Shaping a minibinder for a staphylococcal SurA N-terminal domain

The target was a SurA N-terminal domain-containing protein from Staphylococcus aureus, possibly represented here by a single domain. Its site was a largely helical surface, addressed by a 90-residue minibinder.

Target sequence: GAQGSRLPSPDELRRQVLDALIDEKVQLSYARNMGMNVGDAELDSAIENIAAQNQLSLAELRQRMAVDGLDYDRYRTSLREQILVQRLRE

Starting binder: SRRERRKRLLRELAREAREDAEEYLEETGDEDGARTVMRAAQRAQDAVDLDEDDEDLLKAVFGYLLKQIAKILGYRLWRKFKRMFEAAMA

Predicted starting complex, target first:
Amino acid sequence: GAQGSRLPSPDELRRQVLDALIDEKVQLSYARNMGMNVGDAELDSAIENIAAQNQLSLAELRQRMAVDGLDYDRYRTSLREQILVQRLRE
Amino acid sequence: SRRERRKRLLRELAREAREDAEEYLEETGDEDGARTVMRAAQRAQDAVDLDEDDEDLLKAVFGYLLKQIAKILGYRLWRKFKRMFEAAMA
Repeated sequence: GAQGSRLPSPDELRRQVLDALIDEKVQLSYARNMGMNVGDAELDSAIENIAAQNQLSLAELRQRMAVDGLDYDRYRTSLREQILVQRLRE
Repeated sequence: SRRERRKRLLRELAREAREDAEEYLEETGDEDGARTVMRAAQRAQDAVDLDEDDEDLLKAVFGYLLKQIAKILGYRLWRKFKRMFEAAMA
């Protein structure tokens, strides 16, 4: 192309991101269709363990996120998705 | 200038994300997870290297990178990189 073979175009980069997001949604849909699930109690326990690994209680983790302006619910959703994909891979 | 500052900070973000993915690989052996983050970081670097200052493109590629960091590298690194991205885009 005009930029040479080293650098994708803006449209190609947008397509690559879209393809990656679609692949992720397909994996999550497949996991859920197979009956895989991460309940709220299980997710809370996982987050508590992550907080402890960072020398924090769950409440301290949520407080630090609030102080930093970080969305706890978005983090929680991302972690649930990570757990589902990891289980599918296993 | 603001454009040059943004570009410098976003390059630093992408570079550090690749380094942290390499460290994650060494610590865990998770080749698929590390590769996912490194590919996202490469797309982000490519978007910066295009030097078109396209905010929608930058948000798409770095948004995806941040999502993968949260899922694979964990809360502490997600917080670090989210703050870096917000500072660069301010």

One part of the site ran from a loop at target L7 and P8 along the helix bearing P10, L13, R14 and V17. The binder's second and third helices lay here, while its fourth met another patch around target M65, D68, L70 and Y75. All structures and effects on binding were computed, not measured. The starting design served as the first lead.

The first variant, M38R+D46N, changed two residues in the binder's second helix. M38 had no steady contact, while D46 lay against target L7, P8 and L13. Predicted engagement of the target was essentially unchanged, and the lead stayed. R38 made no lasting contact and N46 kept the same neighbours, suggesting that this spot did not need a negative charge.

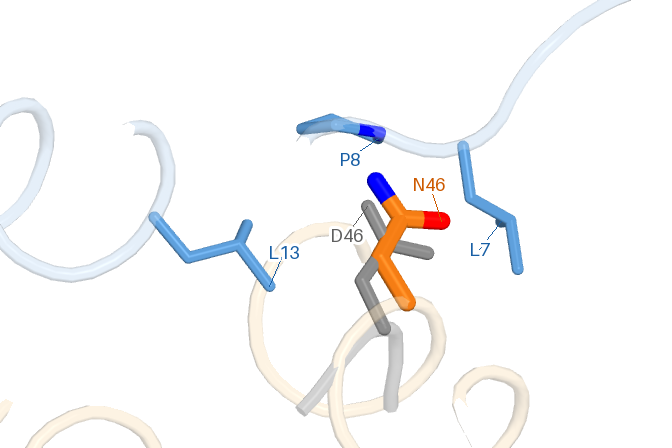
D46N beside target L7, P8 and L13, with the old side chain gray, the new one orange and target residues blue. Only one of the repeated predictions is pictured each time, with dashes for its possible hydrogen bonds; some don't hold up in repeat predictions, and the text doesn't count them.

L50Y+E52W altered the loop after that helix, where binder L50 rested on target L7 and P10, and E52 grazed P10. The pair sharply weakened predicted affinity and was dropped. No reliable pose emerged. Two bulky rings may have crowded the loop, though neither was tested alone.

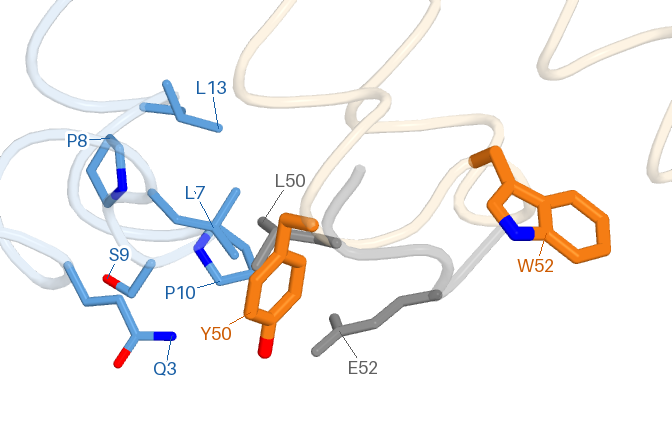
L50Y+E52W near target L7, P8, P10 and L13.

L57Q+Y75W touched both patches. Binder L57, in the third helix, nestled among target P10, L13 and R14, while binder Y75, in the fourth, met target L61, M65 and Y75. This amounted to a large downgrade in modelled binding, with no dependable placement on the target. A polar amide in a greasy niche or a wider ring at the other patch could have been responsible.

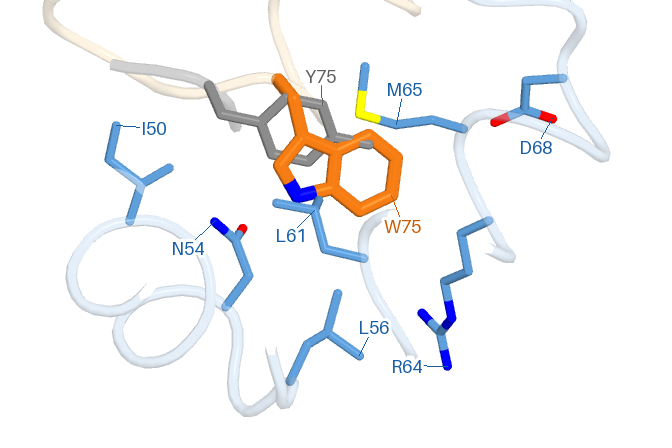
Binder Y75W near target L61, R64, M65 and D68.

L57F changed only the leucine lying against target P10, L13 and R14. Benchmarked against the current lead, it ranked far lower for predicted binding, and its pose was uncertain. Since phenylalanine is also hydrophobic, the niche probably selected for shape as well, favoring a branched chain over a flat ring.

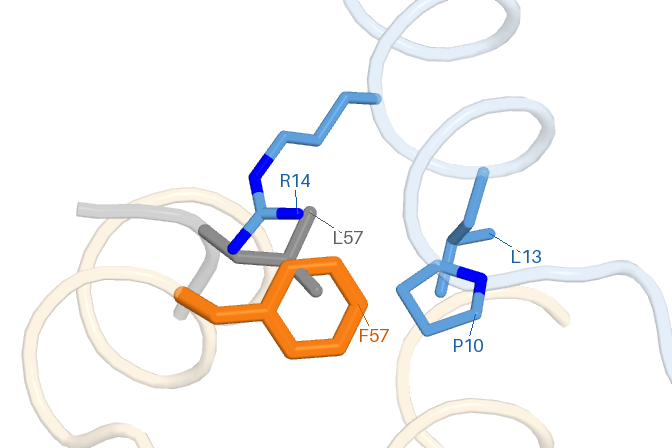
L57F with target P10, L13 and R14.

D54R+Y75R replaced a binder loop aspartate, salt-bridged to target R14, and the tyrosine lying on target L61, M65 and Y75. Computed engagement waned steeply, and no convincing complex formed. Arginine might have repelled R14 at one position or brought charge into a nonpolar patch at the other; the two effects could not be separated.

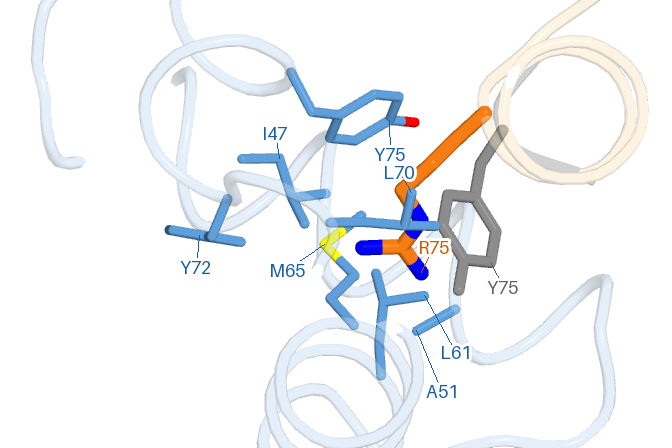
Binder Y75R, overlaid on the earlier design's pose, near target L61, M65, L70 and Y75.

In R43K+V61L, binder R43 had lain along target L13 and Q16 and hydrogen-bonded to Q16, while binder V61 had touched V17. Predicted affinity fell far below the lead's, and the binder could not be placed with confidence. Both mutations were chemically conservative, but leucine's extra length may have disturbed a close fit, or lysine may have packed poorly.

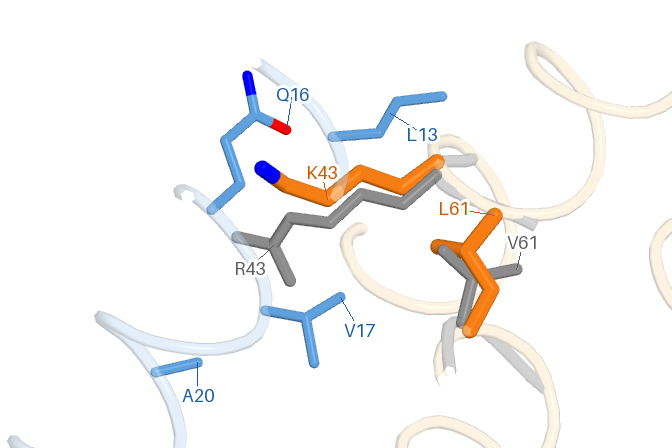
R43K+V61L, overlaid on the earlier design's pose, near target L13, Q16, V17 and A20.

L50A+R79M shortened the binder leucine on target L7 and P10 and replaced an arginine that paired with target D68, touched L70 and sat near the like-charged R64. The result was a downgrade in expected binding, again without a trustworthy pose. Lost hydrophobic cover or a lost salt bridge may have outweighed any relief from repulsion.

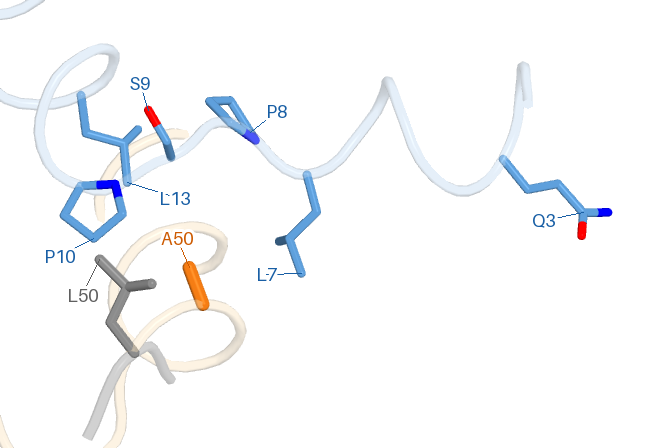
L50A near target L7, P8, P10 and L13.

D32R reversed a charge in the binder's second helix that only brushed target R89. It ranked about level with the current lead for predicted binding and was not kept. R32 lay against R89 despite their like charges, so added packing perhaps offset repulsion at this edge of the site.

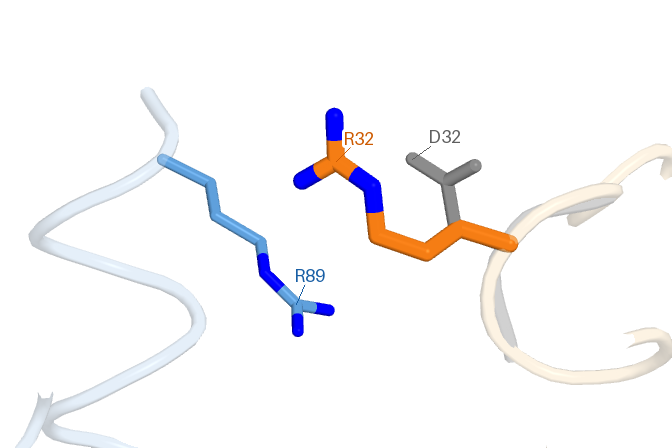
D32R beside target R89.

D49E+A60F lengthened a binder aspartate resting on target L7 and enlarged a third-helix alanine that scarcely reached V17. Predicted engagement intensified, and this variant became the current lead. E49 still touched L7, whereas F60 now spread over target R14 and V17. Rings can pack against both valine and the long arginine side chain, making F60 the likelier contributor, although it was not isolated.

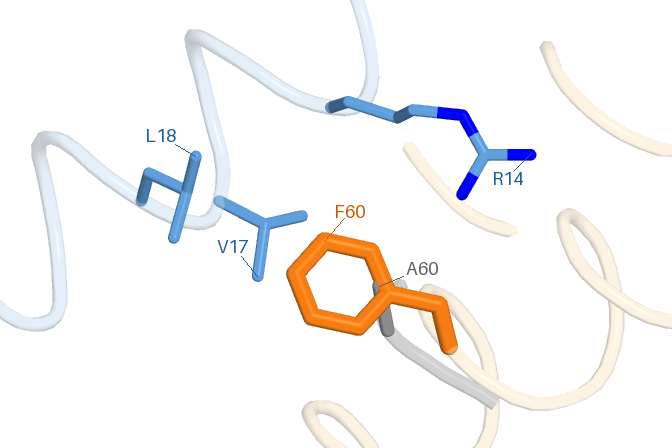
A60F with target R14, V17 and L18.

R43E+D46Y came next. In the new lead, binder R43 touched target L13, and D46 still met L7, P8 and L13. The mutations left predicted affinity about as it was and were set aside. E43 reached V17 as well as L13, and Y46 kept the aspartate's partners. Neither original charge appeared essential.

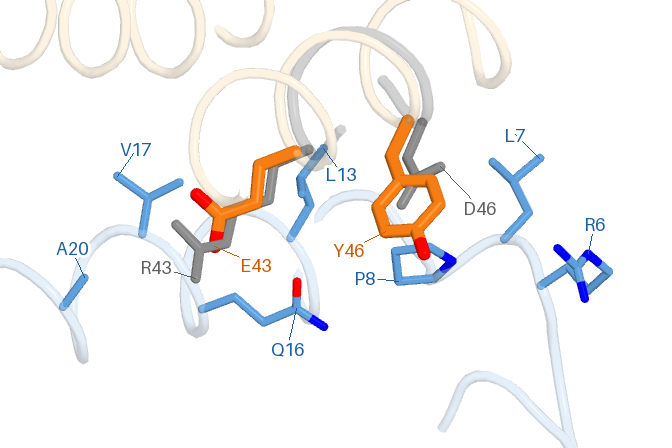
R43E+D46Y near target L7, P8, L13, Q16 and V17.

R43I+D46N revisited the same binder positions, the arginine on target L13 and the aspartate on L7, P8 and L13. It was an upgrade in modelled binding, and both mutations were carried forward. I43 covered L13, Q16 and V17, while N46 retained the old contacts. Because D46N had been part of a neutral variant earlier, a hydrophobic branch beside L13 and V17 was the more plausible, though unproven, source of the gain.

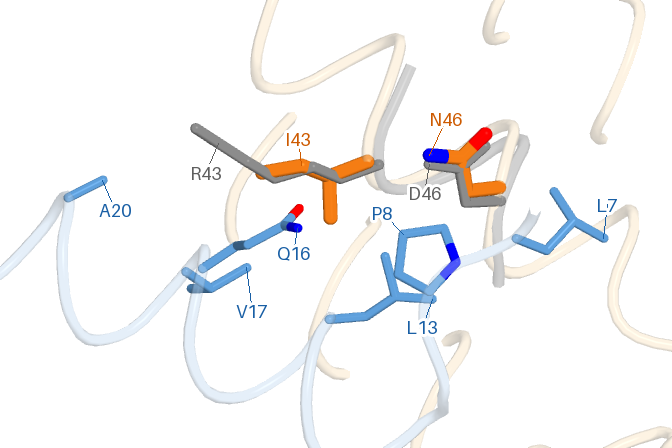
R43I+D46N near target L7, P8, L13, Q16 and V17.

I43L+D54E exchanged the binder isoleucine on target L13, Q16 and V17 for its isomer and lengthened the aspartate paired with R14. Against the current lead, it ranked lower for predicted binding. L43 kept the same partners, but E54 gave up the salt bridge and leaned on P10. Target L13 also shifted its contacts from binder N46 and L57 to L50 and V61, hinting at a less favorable seating.

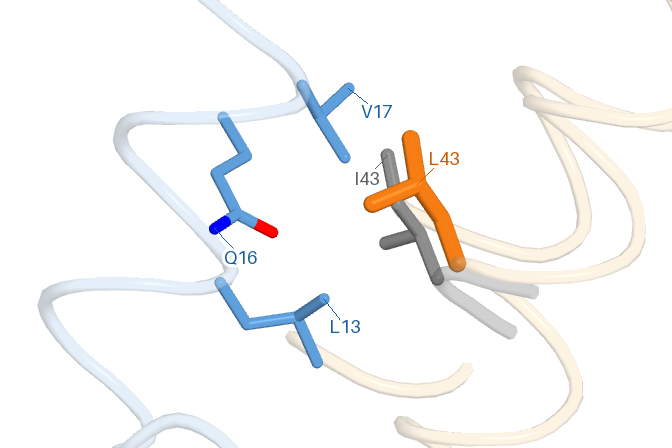
I43L with target L13, Q16 and V17.

A70L enlarged a residue in the binder's third helix that had only skimmed target Y75. Computed engagement grew stronger, and the variant took over as lead. The new leucine packed against the target's L70 and Y75, probably filling hydrophobic space that alanine had left open. The gain came despite the loss of a salt bridge between binder R83 and target D68.

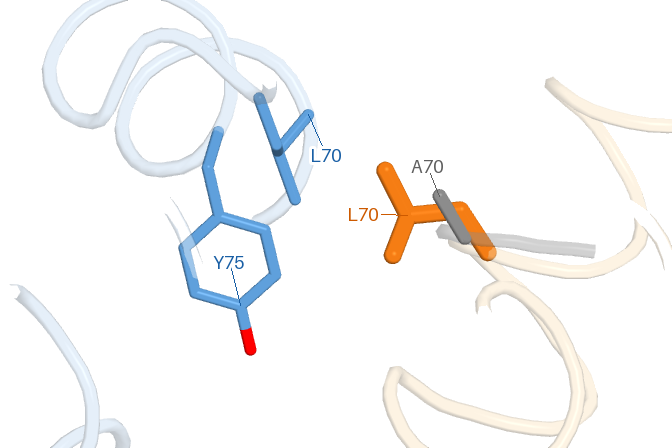
Binder A70L with target L70 and Y75.

L57Y+L70I replaced two binder leucines, one among target P10, L13 and R14, the other against target L70 and Y75. The pair weakened predicted affinity and was discarded. Y57 hydrogen-bonded to the P10 backbone and still touched P10 and R14, but lost L13, and the nearby D54 bridge to R14 disappeared. I70 kept its partners. A ring again seemed ill suited to position 57, although the isoleucine could have shared the cost.

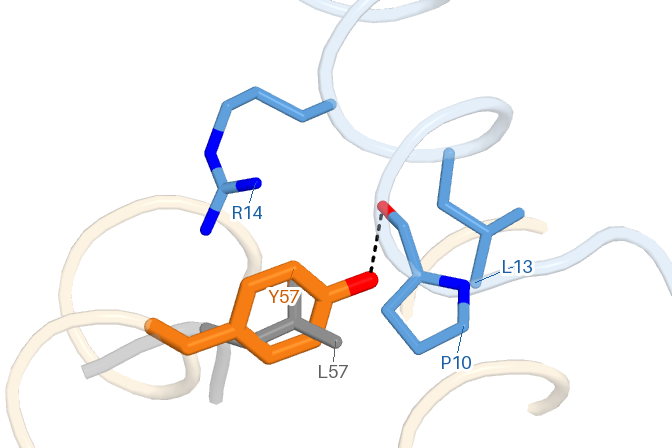
L57Y with target P10, L13 and R14.

R39L+E52K changed binder residues that made only glancing contact with target Q16 and P10, respectively. The change was neutral for expected binding, so the lead stood. L39 found no steady partner and K52 remained marginal, as might be expected at the rim. The bridge from binder R83 to target D68 returned without evident benefit.

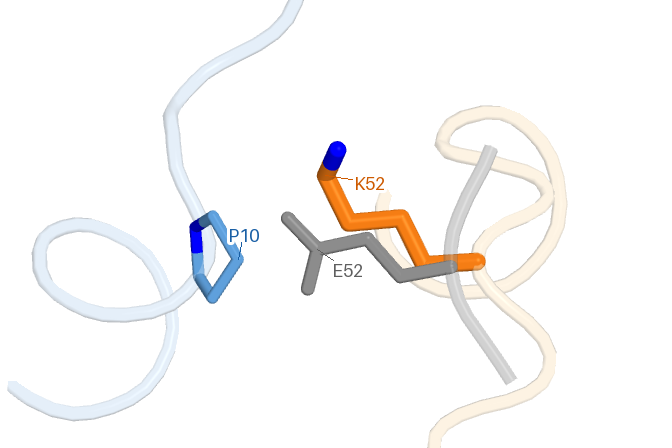
E52K beside target P10.

L57S+Y64K replaced the binder leucine on target P10, L13 and R14 and the third-helix tyrosine lying across V17, A20 and L21. It ranked far beneath the current lead for predicted binding and yielded no credible pose. A small hydroxyl and a flexible charged chain were probably poor cover for these mostly nonpolar surfaces, though their separate costs were unknown.

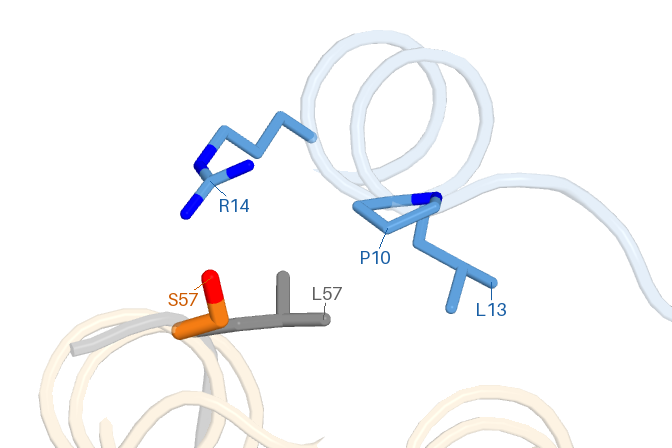
L57S, overlaid on the earlier design's pose, near target P10, L13 and R14.

L70Y put a ring in place of the binder leucine that met target L70 and Y75. Modelled engagement dropped sharply. The tyrosine touched the same target residues, so the contacts did not explain the loss. The space may have been large enough for leucine but too tight for tyrosine, or unsuited to its hydroxyl.

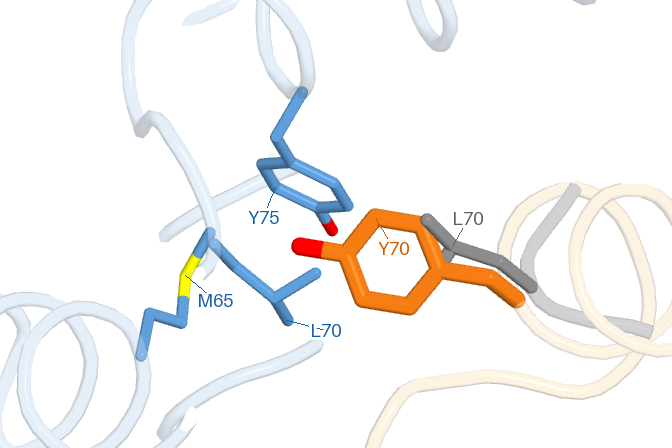
Binder L70Y with target M65, L70 and Y75.

D54W+F60Y replaced the binder aspartate paired with target R14 and the phenylalanine that by now covered R14, V17 and L18. Predicted affinity stayed about the same, and the lead was retained. W54 packed on P10, Y60 kept R14 and V17 but not L18, and binder R83 again paired with target D68. The bridge to R14 thus seemed replaceable, which argued against blaming earlier losses on its removal alone.

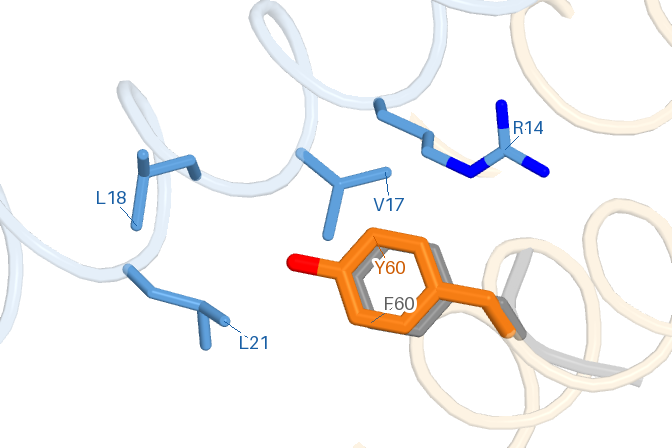
F60Y with target R14, V17, L18 and L21.

E52R+F60H changed the binder glutamate at the fringe of target P10 and the phenylalanine on R14, V17 and L18. It proved neutral for computed binding and was not adopted. R52 settled against P10, and H60 held R14 and V17 while losing L18. Position 60 apparently accepted several kinds of ring, provided those central contacts remained.

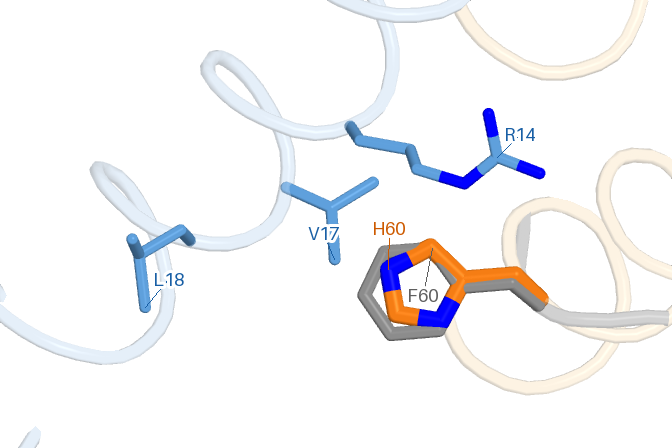
F60H with target R14, V17 and L18.

The best design was therefore the lead produced by A70L, carrying R43I+D46N+D49E+A60F+A70L. Its predicted binding was far better than that of the start, and its interface was modelled with confidence.

Final binder: SRRERRKRLLRELAREAREDAEEYLEETGDEDGARTVMRAAQIAQNAVELDEDDEDLLKFVFGYLLKQILKILGYRLWRKFKRMFEAAMA

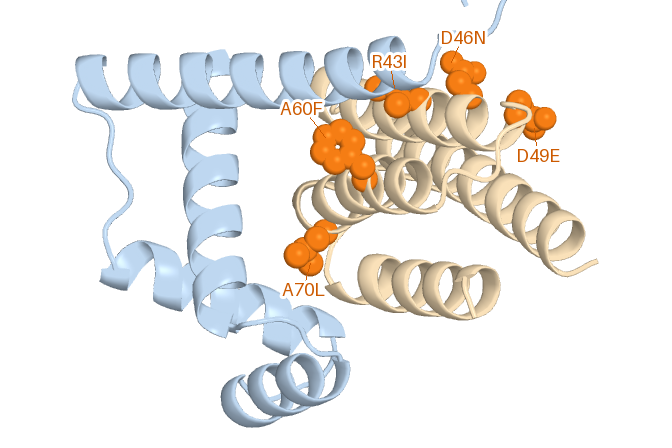
The final complex, with the target pale blue, the binder pale orange and side chains that differ from the start shown as orange spheres.

The predictions favored well-fitted hydrophobic cover on both target patches. Along the target's P10 to L21 stretch, that meant isoleucine at binder position 43, leucine at 57 and a ring at 60, where phenylalanine, tyrosine and histidine all appeared workable. Against target L70 and Y75, leucine at binder position 70 gave the only gain traceable to a single mutation. Binder L50, V61, Y64, Y75 and R79 seemed worth keeping, though each was changed only alongside another residue.

The modelled interface was more forgiving at binder positions 32, 38, 39, 46 and 52, and the salt bridges made by D54 and R83 looked dispensable. The predictions argued against aromatic or polar replacements for binder L57, against tyrosine at 70 and, more tentatively, against charged residues in place of binder Y64 and Y75. Overall, they favored filling open nonpolar space with a side chain of matching shape and preserving the hydrophobic residues that already fitted.